# A minibinder against a PadR-family regulator

The target is a PadR N-terminal domain-containing transcription regulator from Actinomycetospora. The site is a mostly helical surface where aromatic and small nonpolar residues lie among polar and charged ones.

Target sequence: MSTLTTRTRATTPPTGGVRDRERCDTLVLAALASADRDGYGVLERLREGARGTPTPSAQQVFAALHRLARNRLVRRSPADPRAYRLTTTGTRVLAARTSAADAYARALHTLQG

The starting design is a 93-residue minibinder: SKKKAVDKFLKGVMKKLDKAKTPAEREKIVKEAAKTLRKAIDAAEKAGKGSKAAKEMVEYIRRRADRAMMSKFGPLPEKEAEKLFKIIDDALN

Modelled complex:
Amino acid sequence: MSTLTTRTRATTPPTGGVRDRERCDTLVLAALASADRDGYGVLERLREGARGTPTPSAQQVFAALHRLARNRLVRRSPADPRAYRLTTTGTRVLAARTSAADAYARALHTLQG
Amino acid sequence: SKKKAVDKFLKGVMKKLDKAKTPAEREKIVKEAAKTLRKAIDAAEKAGKGSKAAKEMVEYIRRRADRAMMSKFGPLPEKEAEKLFKIIDDALN
């Protein structure tokens, strides 16, 4: 189930997108850390911060925002119902995932000598 | 210019979506728009022969379509919006 997409990459450059739901959700949380944003604003923030890495597609951002809202990690902004903001729990989850990613990167470097 | 043609096309699609009253009407509009966007991307790739200008035009089409569609699909019920995003995403990629 988890490996079905690997066969299509050889004939076409990566078209963008982030298929890992947790990674996509974490990127969307990160895009909301600096400001409340509507869905397009999240997408554009991710594109600005890409640094050459694939970014979530519009569909992936939309789906991530709905998952995050269902899990109460984001909510609609009181000032603009089209915009989203992090909840207190969302801020804590983002911090924990950022810490874990940093620790993982350090472990990789340590193991390589 | 080709960028102005894309913008005019998407403005028309957005106006049609504003007038649509049912999910079936919106789906028909989006399917037709997806076909046109796919043709525009294919034409830009073919004319540019993989050049930087071709890649920039394709990205312009994708970004403007994303902006328009997120504006119109975002407020819709989640299952309808997901279906419409899939139609557009398949055409853009």
């Amino acid at each position: 189930m988890s490996t079905l997409t690997t066969r299509t990459r050889a004939t076409t450059p990566p078209t963008g997108g982030v298929r890992d739901r947790e990674r996509c959700d974490t990127l969307v949380l990160a895009a909301l850390a600096s400001a409340d944003r509507d869905g397009y604003g999240v997408l554009e923030r991710l594109r600005e911060g890409a640094r050459g890495t694939p970014t979530p597609s519009a569909q992936q951002v939309f789906a991530a925002l709905h998952r995050l809202a269902r899990n109460r990690l984001v909510r609609r902004s009181p000032a603009d119902p089209r915009a989203y903001r992090l909840t207190t729990t969302g801020t804590r989850v983002l911090a924990a995932r950022t810490s874990a990613a940093d620790a993982y990167a350090r472990a990789l470097h340590t193991l390589q000598g | 210019s080709k960028k102005k043609a894309v913008d005019k096309f998407l403005k028309g699609v957005m106006k049609k979506l504003d007038k649509a009253k049912t999910p079936a009407e919106r789906e028909k509009i989006v399917k037709e728009a997806a076909k046109t966007l796919r043709k525009a991307i294919d034409a830009a790739e073919k004319a540019g022969k993989g050049s930087k200008a071709a890649k920039e035009m394709v990205e312009y089409i994708r970004r403007r379509a994303d902006r328009a569609m997120m504006s119109k699909f975002g407020p819709l019920p989640e299952k309808e919006a997901e279906k419409l995003f899939k139609i557009i995403d398949d055409a853009l990629n």

All structures and changes in binding described here come from computation, not from measurement.

At the start, the binder's helix 3 faces target G39, Y40, L43, E44 and R47. Its helix 4 runs along the target helix that carries A58, Q59, F62 and H66. Each variant is built on the running best and compared with it, and its mutations are kept only if it does better.

## Helix 4 along target Q59 and F62

The first variant carries E82N, in helix 4, and is predicted to be beneficial. The original glutamate only grazes target Q59 and F62, whereas asparagine rests against the F62 ring. A shorter, uncharged side chain is plausibly a better neighbour for an aromatic surface, since it costs less to shield from water. Elsewhere, binder R63 loses its salt bridge to target E44, but the variant still becomes the running best.

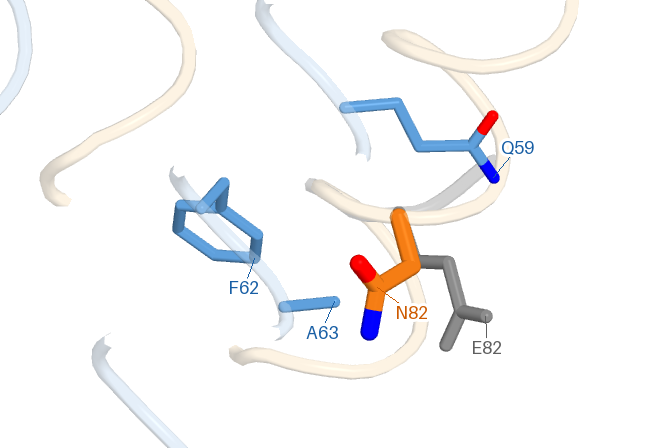
Binder mutation E82N beside target Q59, F62 and A63, with the old side chain in gray, the new one in orange and target residues in blue. Here and below, any dashes link polar atoms that lie close in one sampled model; the description keeps to bonds found in a majority of the models.

Further along helix 4, D89T is predicted to be strongly deleterious. The binder's aspartate hydrogen-bonds to target S57 and to the backbone of Q59, and also lies against Q59. With threonine, the binder cannot be placed reliably on the target, so there are no new contacts to inspect. A carboxylate suits the beginning of a helix, where backbone NH groups lack partners, and neutral, branched threonine probably cannot fill that role. D89 stays.

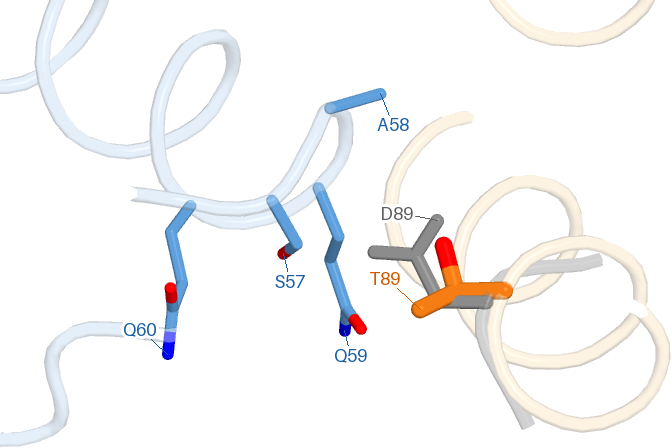
Binder mutation D89T, with target S57, A58, Q59 and Q60.

Combining R63K in helix 3 with D89E in helix 4 is also predicted to be highly deleterious. In the running best, binder R63 leans on target E44, while D89 makes its hydrogen bonds to target S57 and Q59. The variant yields no trustworthy complex and is dropped. Both mutations preserve charge, which suggests that side-chain length or shape matters at one or both positions, though their effects cannot be separated.

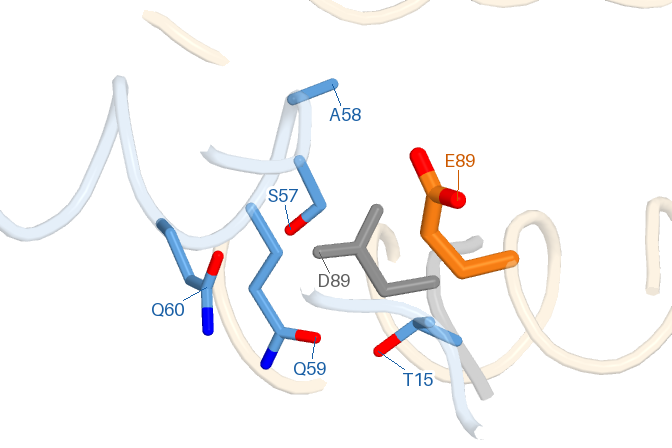
The binder's D89E mutation, shown with target T15, S57, A58, Q59 and Q60.

Back at binder position 82, the prediction for N82L is beneficial. Asparagine lies against target F62 alone; leucine covers both F62 and A63, and a backbone hydrogen bond links it to target Q59. The likely explanation is that a branched hydrocarbon fits the nonpolar patch formed by the phenyl ring and the alanine methyl. Although binder E78 loses its contact with target F62, L82 is carried forward in the new running best.

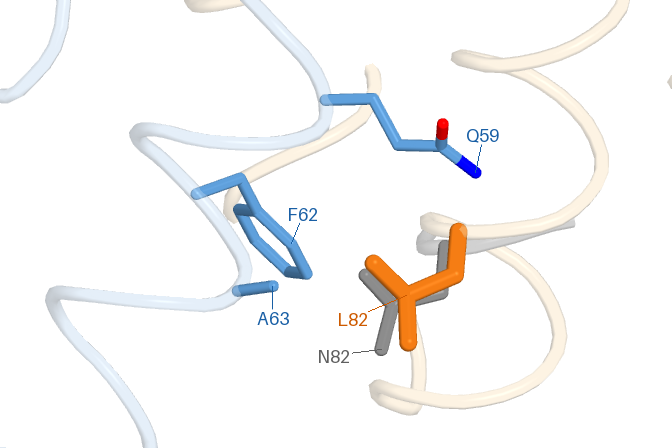
Binder mutation N82L next to target Q59, F62 and A63.

E78W, earlier in helix 4, is predicted to be severely deleterious. The glutamate sits against target H66 and forms a salt bridge with target R70, while the tryptophan variant has no dependable placement. The mutation removes a charge and introduces a large, rigid double ring. That ring may be hard to accommodate here, but this variant cannot distinguish poor fit from the loss of the ion pair.

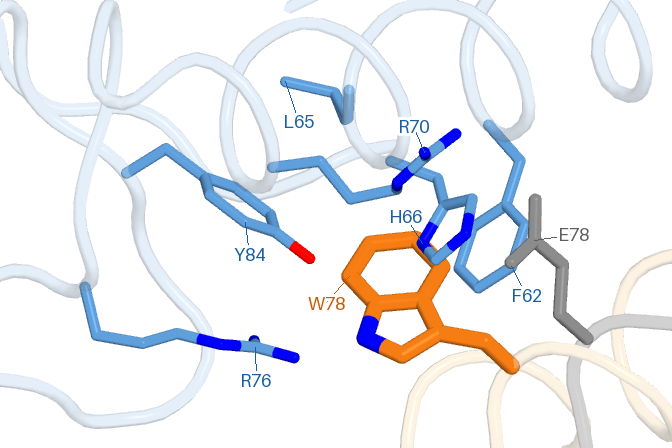
Binder mutation E78W among target F62, L65, H66, R70, R76 and Y84.

For F85Y, the predicted effect is again large and deleterious. Binder F85 lies at the centre of helix 4's contact face, nestled against target A58, Q59 and F62. Tyrosine adds only a hydroxyl, yet the arrangement of the two proteins becomes uncertain. Presumably the tip of the ring has little spare room, or no partner for a buried polar group. The running best keeps phenylalanine.

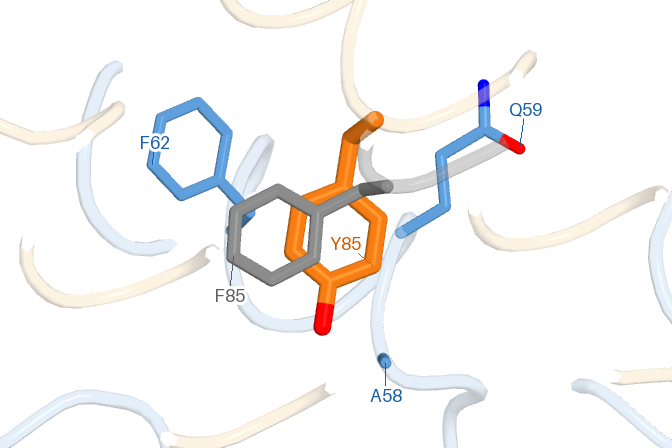
Binder mutation F85Y, with target A58, Q59 and F62.

## The margins of helix 3

The charge reversal R63E is predicted to be strongly deleterious. In the running best, this binder arginine only skims target Y40, E44 and R47, and with glutamate no convincing complex emerges. Such light contacts do not account for so large an effect. Repulsion from target E44 is one possibility, because charges interact without touching.

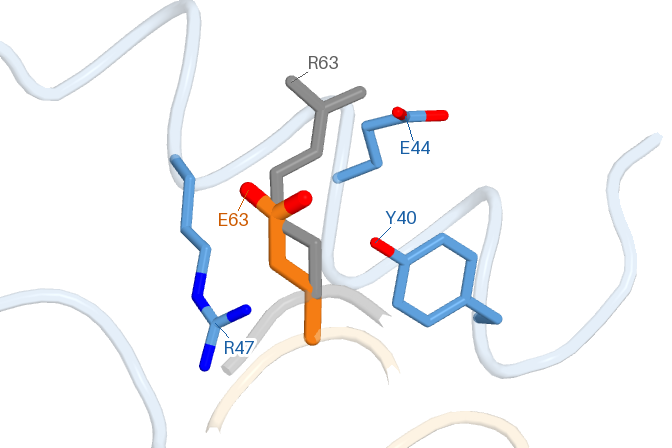
Binder mutation R63E near target Y40, E44 and R47.

Near the end of helix 3, F73G is likewise predicted to be very deleterious. The binder's phenylalanine makes only glancing contact with target F62, yet the glycine variant cannot be positioned with any certainty. The cause may lie within the binder: glycine favors helices poorly, and removing a large ring could loosen the fold that presents the interface. Neither of these helix 3 mutations is kept.

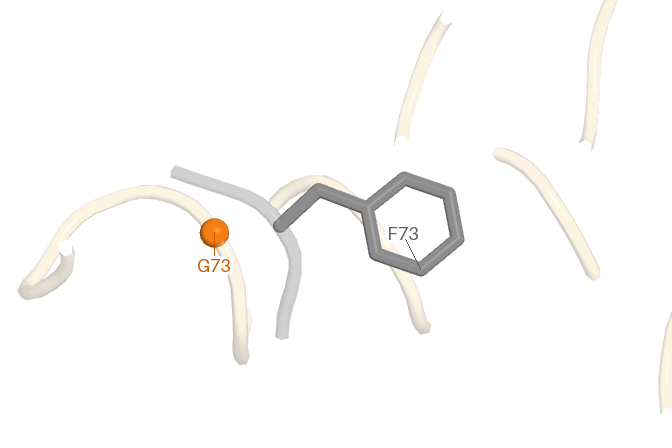
Binder mutation F73G, with no target residue close enough to be drawn.

## Around the ring of target F62

A81K, in helix 4, is predicted to be deleterious by a wide margin. The binder's alanine sets its methyl group directly against target F62, and lysine leaves the binding mode unresolved. A small residue here probably lets the helices approach closely, while a long, charged one would need both space and water. Alanine is retained.

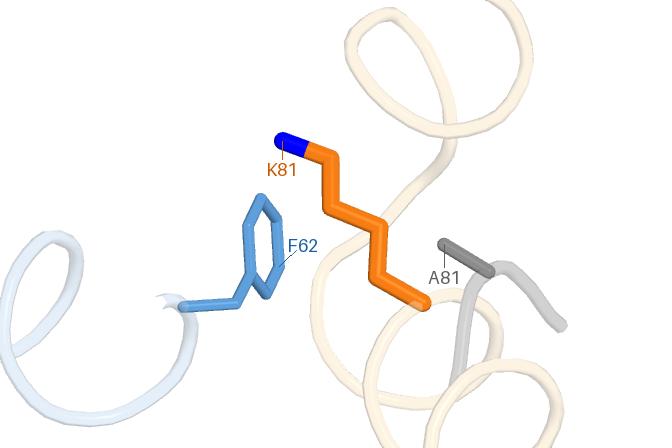
Binder mutation A81K beside target F62.

At the neighbouring position, L82S is predicted to be deleterious. Serine merely brushes target Q59 and F62, giving up leucine's close fit with F62 and A63 as well as the backbone hydrogen bond to Q59. This resembles the loose contact of the original glutamate, and supports the inference that binder position 82 benefits from covering the nonpolar patch. Leucine remains in the running best.

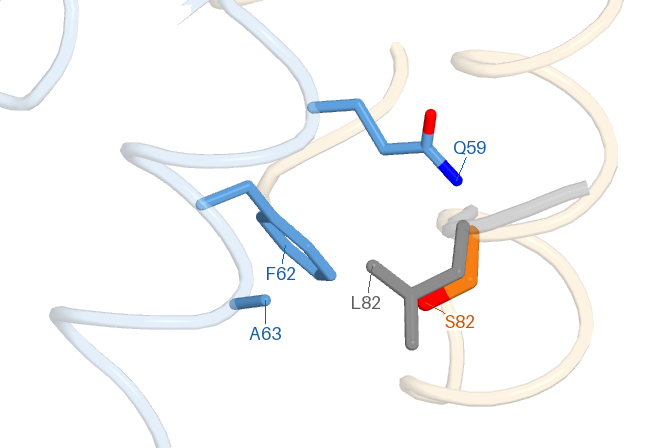
Binder mutation L82S, with target Q59, F62 and A63.

## The flanks at target R47 and R70

The helix 3 pair R63Q and D66K is predicted to be strongly deleterious. Binder R63 has only marginal contacts, but D66 lies against target L43 and forms a salt bridge with target R47. No reliable complex is obtained for the variant, which is set aside. Lysine at 66 would turn an attraction to R47 into a repulsion, a reasonable explanation, although R63Q may contribute too.

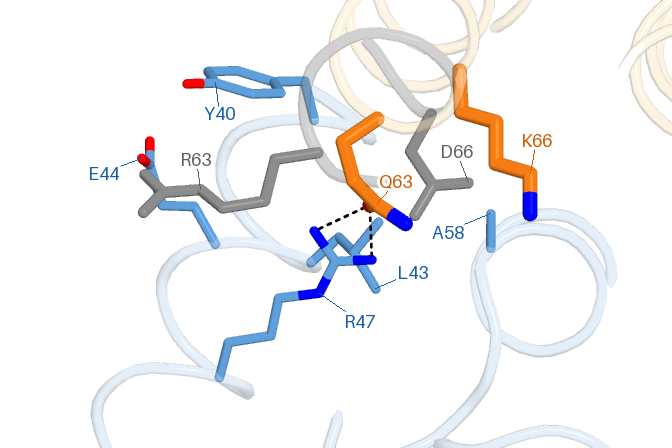
Binder mutations R63Q and D66K, with target Y40, L43, E44, R47 and A58.

On helix 4, E78D together with L82M gives a sharply deleterious prediction. The running best uses E78 to reach target H66 and R70, and L82 to engage target Q59, F62 and A63; where the replacements would sit is unclear. Aspartate may be too short to span the gap, and flexible methionine may fit less snugly than leucine. Either or both could be responsible, and neither is kept.

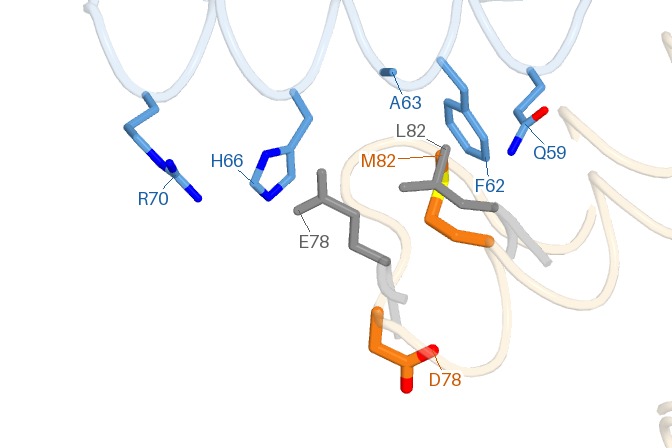
Binder mutations L82M and E78D, with target Q59, F62, A63, H66 and R70.

## The surfaces around target Y40 and H66

R67Q, in helix 3, is predicted to be deleterious. Both arginine and glutamine rest on target Y40, so the contacts do not explain the difference. A positively charged guanidinium group can interact favorably with an aromatic ring, and the neutral amide may be a poorer substitute. The binder keeps R67.

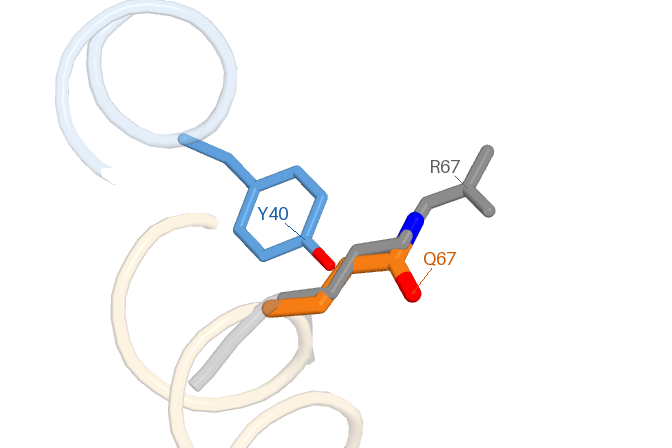
Binder mutation R67Q beside target Y40.

One helical turn later, M70F is predicted to be beneficial. The binder's methionine touches target G39, Y40 and A58. Phenylalanine keeps those partners and extends to target L43, V61 and F62, while binder D66 gains a contact with target Y40. The small target residues G39 and A58 appear to leave a hollow that a broad ring fills better than a thin chain. This variant becomes the running best.

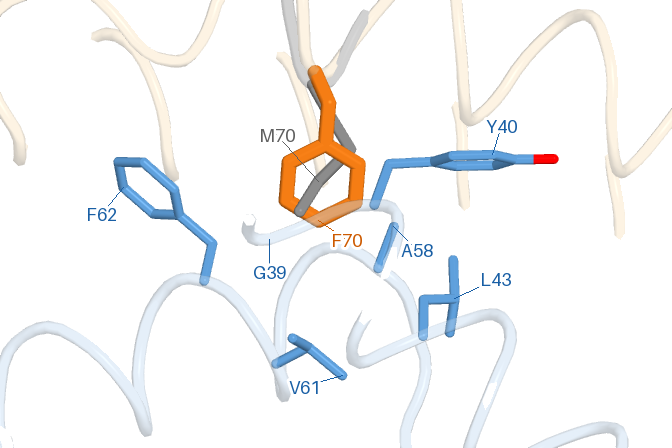
Binder mutation M70F among target G39, Y40, L43, A58, V61 and F62.

A variant with D66F in helix 3 and E78Y in helix 4 is predicted to be beneficial. Binder F66 gives up the salt bridge to target R47 but lies against that residue, keeps contact with target Y40 and L43, and reaches A58. Binder Y78 gives up the salt bridge to target R70, keeps target H66, and adds F62 and A63.

Elsewhere, binder L82 settles against target Q59 and binder D89 against target S57. Binder F70 loses contact with target F62, and binder E59 comes near the like-charged target E44. Broader packing seems to outweigh the lost ion pairs, though neither mutation can be credited alone. Tyrosine is accepted at 78 where tryptophan is not, perhaps because it is smaller, but the surrounding sequence also differs. Both mutations join the running best.

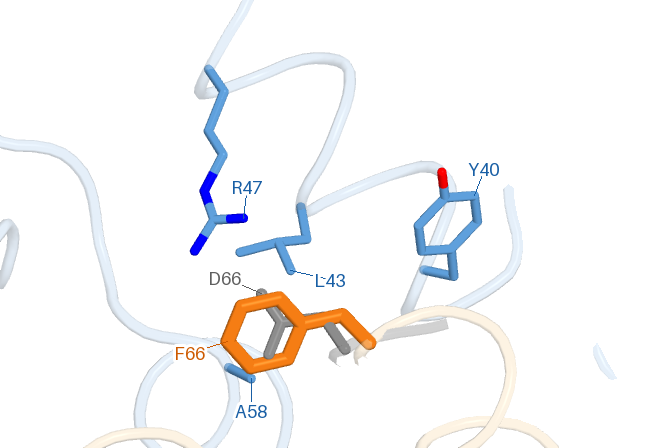
The binder's D66F mutation, shown with target Y40, L43, R47 and A58.

## The rim near target Q59 and F62

K86Y, in helix 4, is predicted to be highly deleterious. The binder's lysine scarcely reaches target Q59, and the tyrosine variant has no well-defined position on the target. The contacts offer no clear reason for the size of the effect. K86 stays.

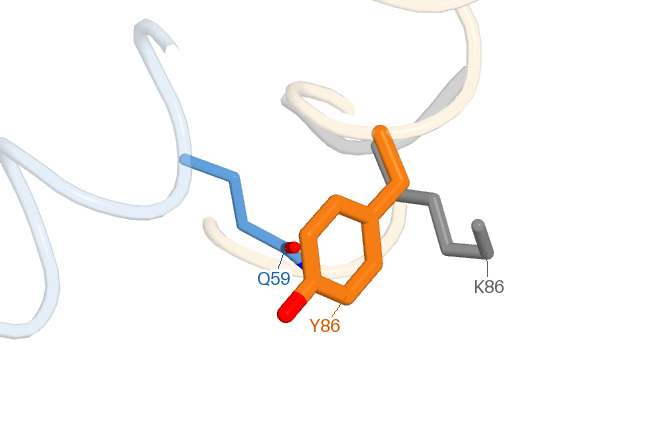
Binder mutation K86Y near target Q59, with the variant laid onto the earlier design's pose.

Pairing G74E in helix 3 with D89E in helix 4 is predicted to be deleterious. Binder G74 hardly meets target F62, whereas E74 lies against it, forms a salt bridge with target R76 and hydrogen-bonds to target Y84. Binder E89 keeps the contacts with target S57 and A58 and the hydrogen bonds to the backbone of A58 and Q59, but loses the hydrogen bond to S57.

Across the interface, target R47 loses its contact with binder F66 and its hydrogen bond with binder N93, although binder E59 is no longer close to target E44. The longer side chain at 89 may shift the binder, which would fit the earlier variant containing D89E, but that mutation is never tested alone. New contacts at one position evidently need not improve the whole, and the running best is unchanged.

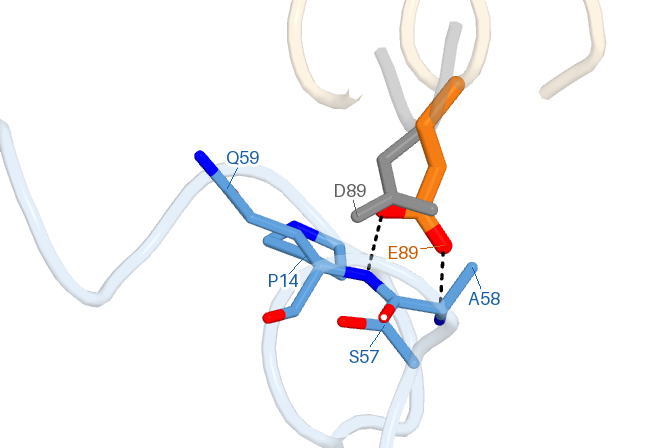
The binder's D89E mutation, shown with target P14, S57, A58 and Q59.

## The interface as a whole

The best design overall carries D66F, M70F, E78Y and E82L relative to the start. Together these mutations are predicted to be strongly beneficial, and the interface is modelled with confidence.

Final sequence: SKKKAVDKFLKGVMKKLDKAKTPAEREKIVKEAAKTLRKAIDAAEKAGKGSKAAKEMVEYIRRRAFRAMFSKFGPLPYKEALKLFKIIDDALN

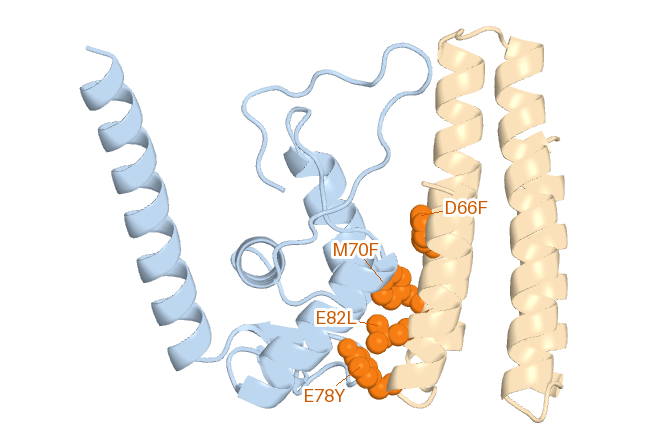
The whole final complex, with the target in pale blue, the binder in pale orange and the side chains that differ from the start as orange spheres.

The predictions favor a largely aromatic and nonpolar face spanning both binder helices. On helix 3, F66 and F70 cover the surface around target Y40, L43 and A58, with R67 preferred over glutamine beside Y40. On helix 4, Y78, a small A81, an aliphatic L82 and F85 surround target F62. Binder D89 supplies the polar anchor, its short carboxylate meeting target S57 and the adjacent backbone.

They disfavor lysine at binder position 81, serine at 82, an added hydroxyl at 85, tryptophan at 78 and threonine at 89, and both variants with glutamate at 89 fare worse. They also favor leaving binder R63, F73 and K86 in place, modest as their contacts look. The starting salt bridges at 66 and 78 appear dispensable when both give way to rings that fit the neighbouring target surface.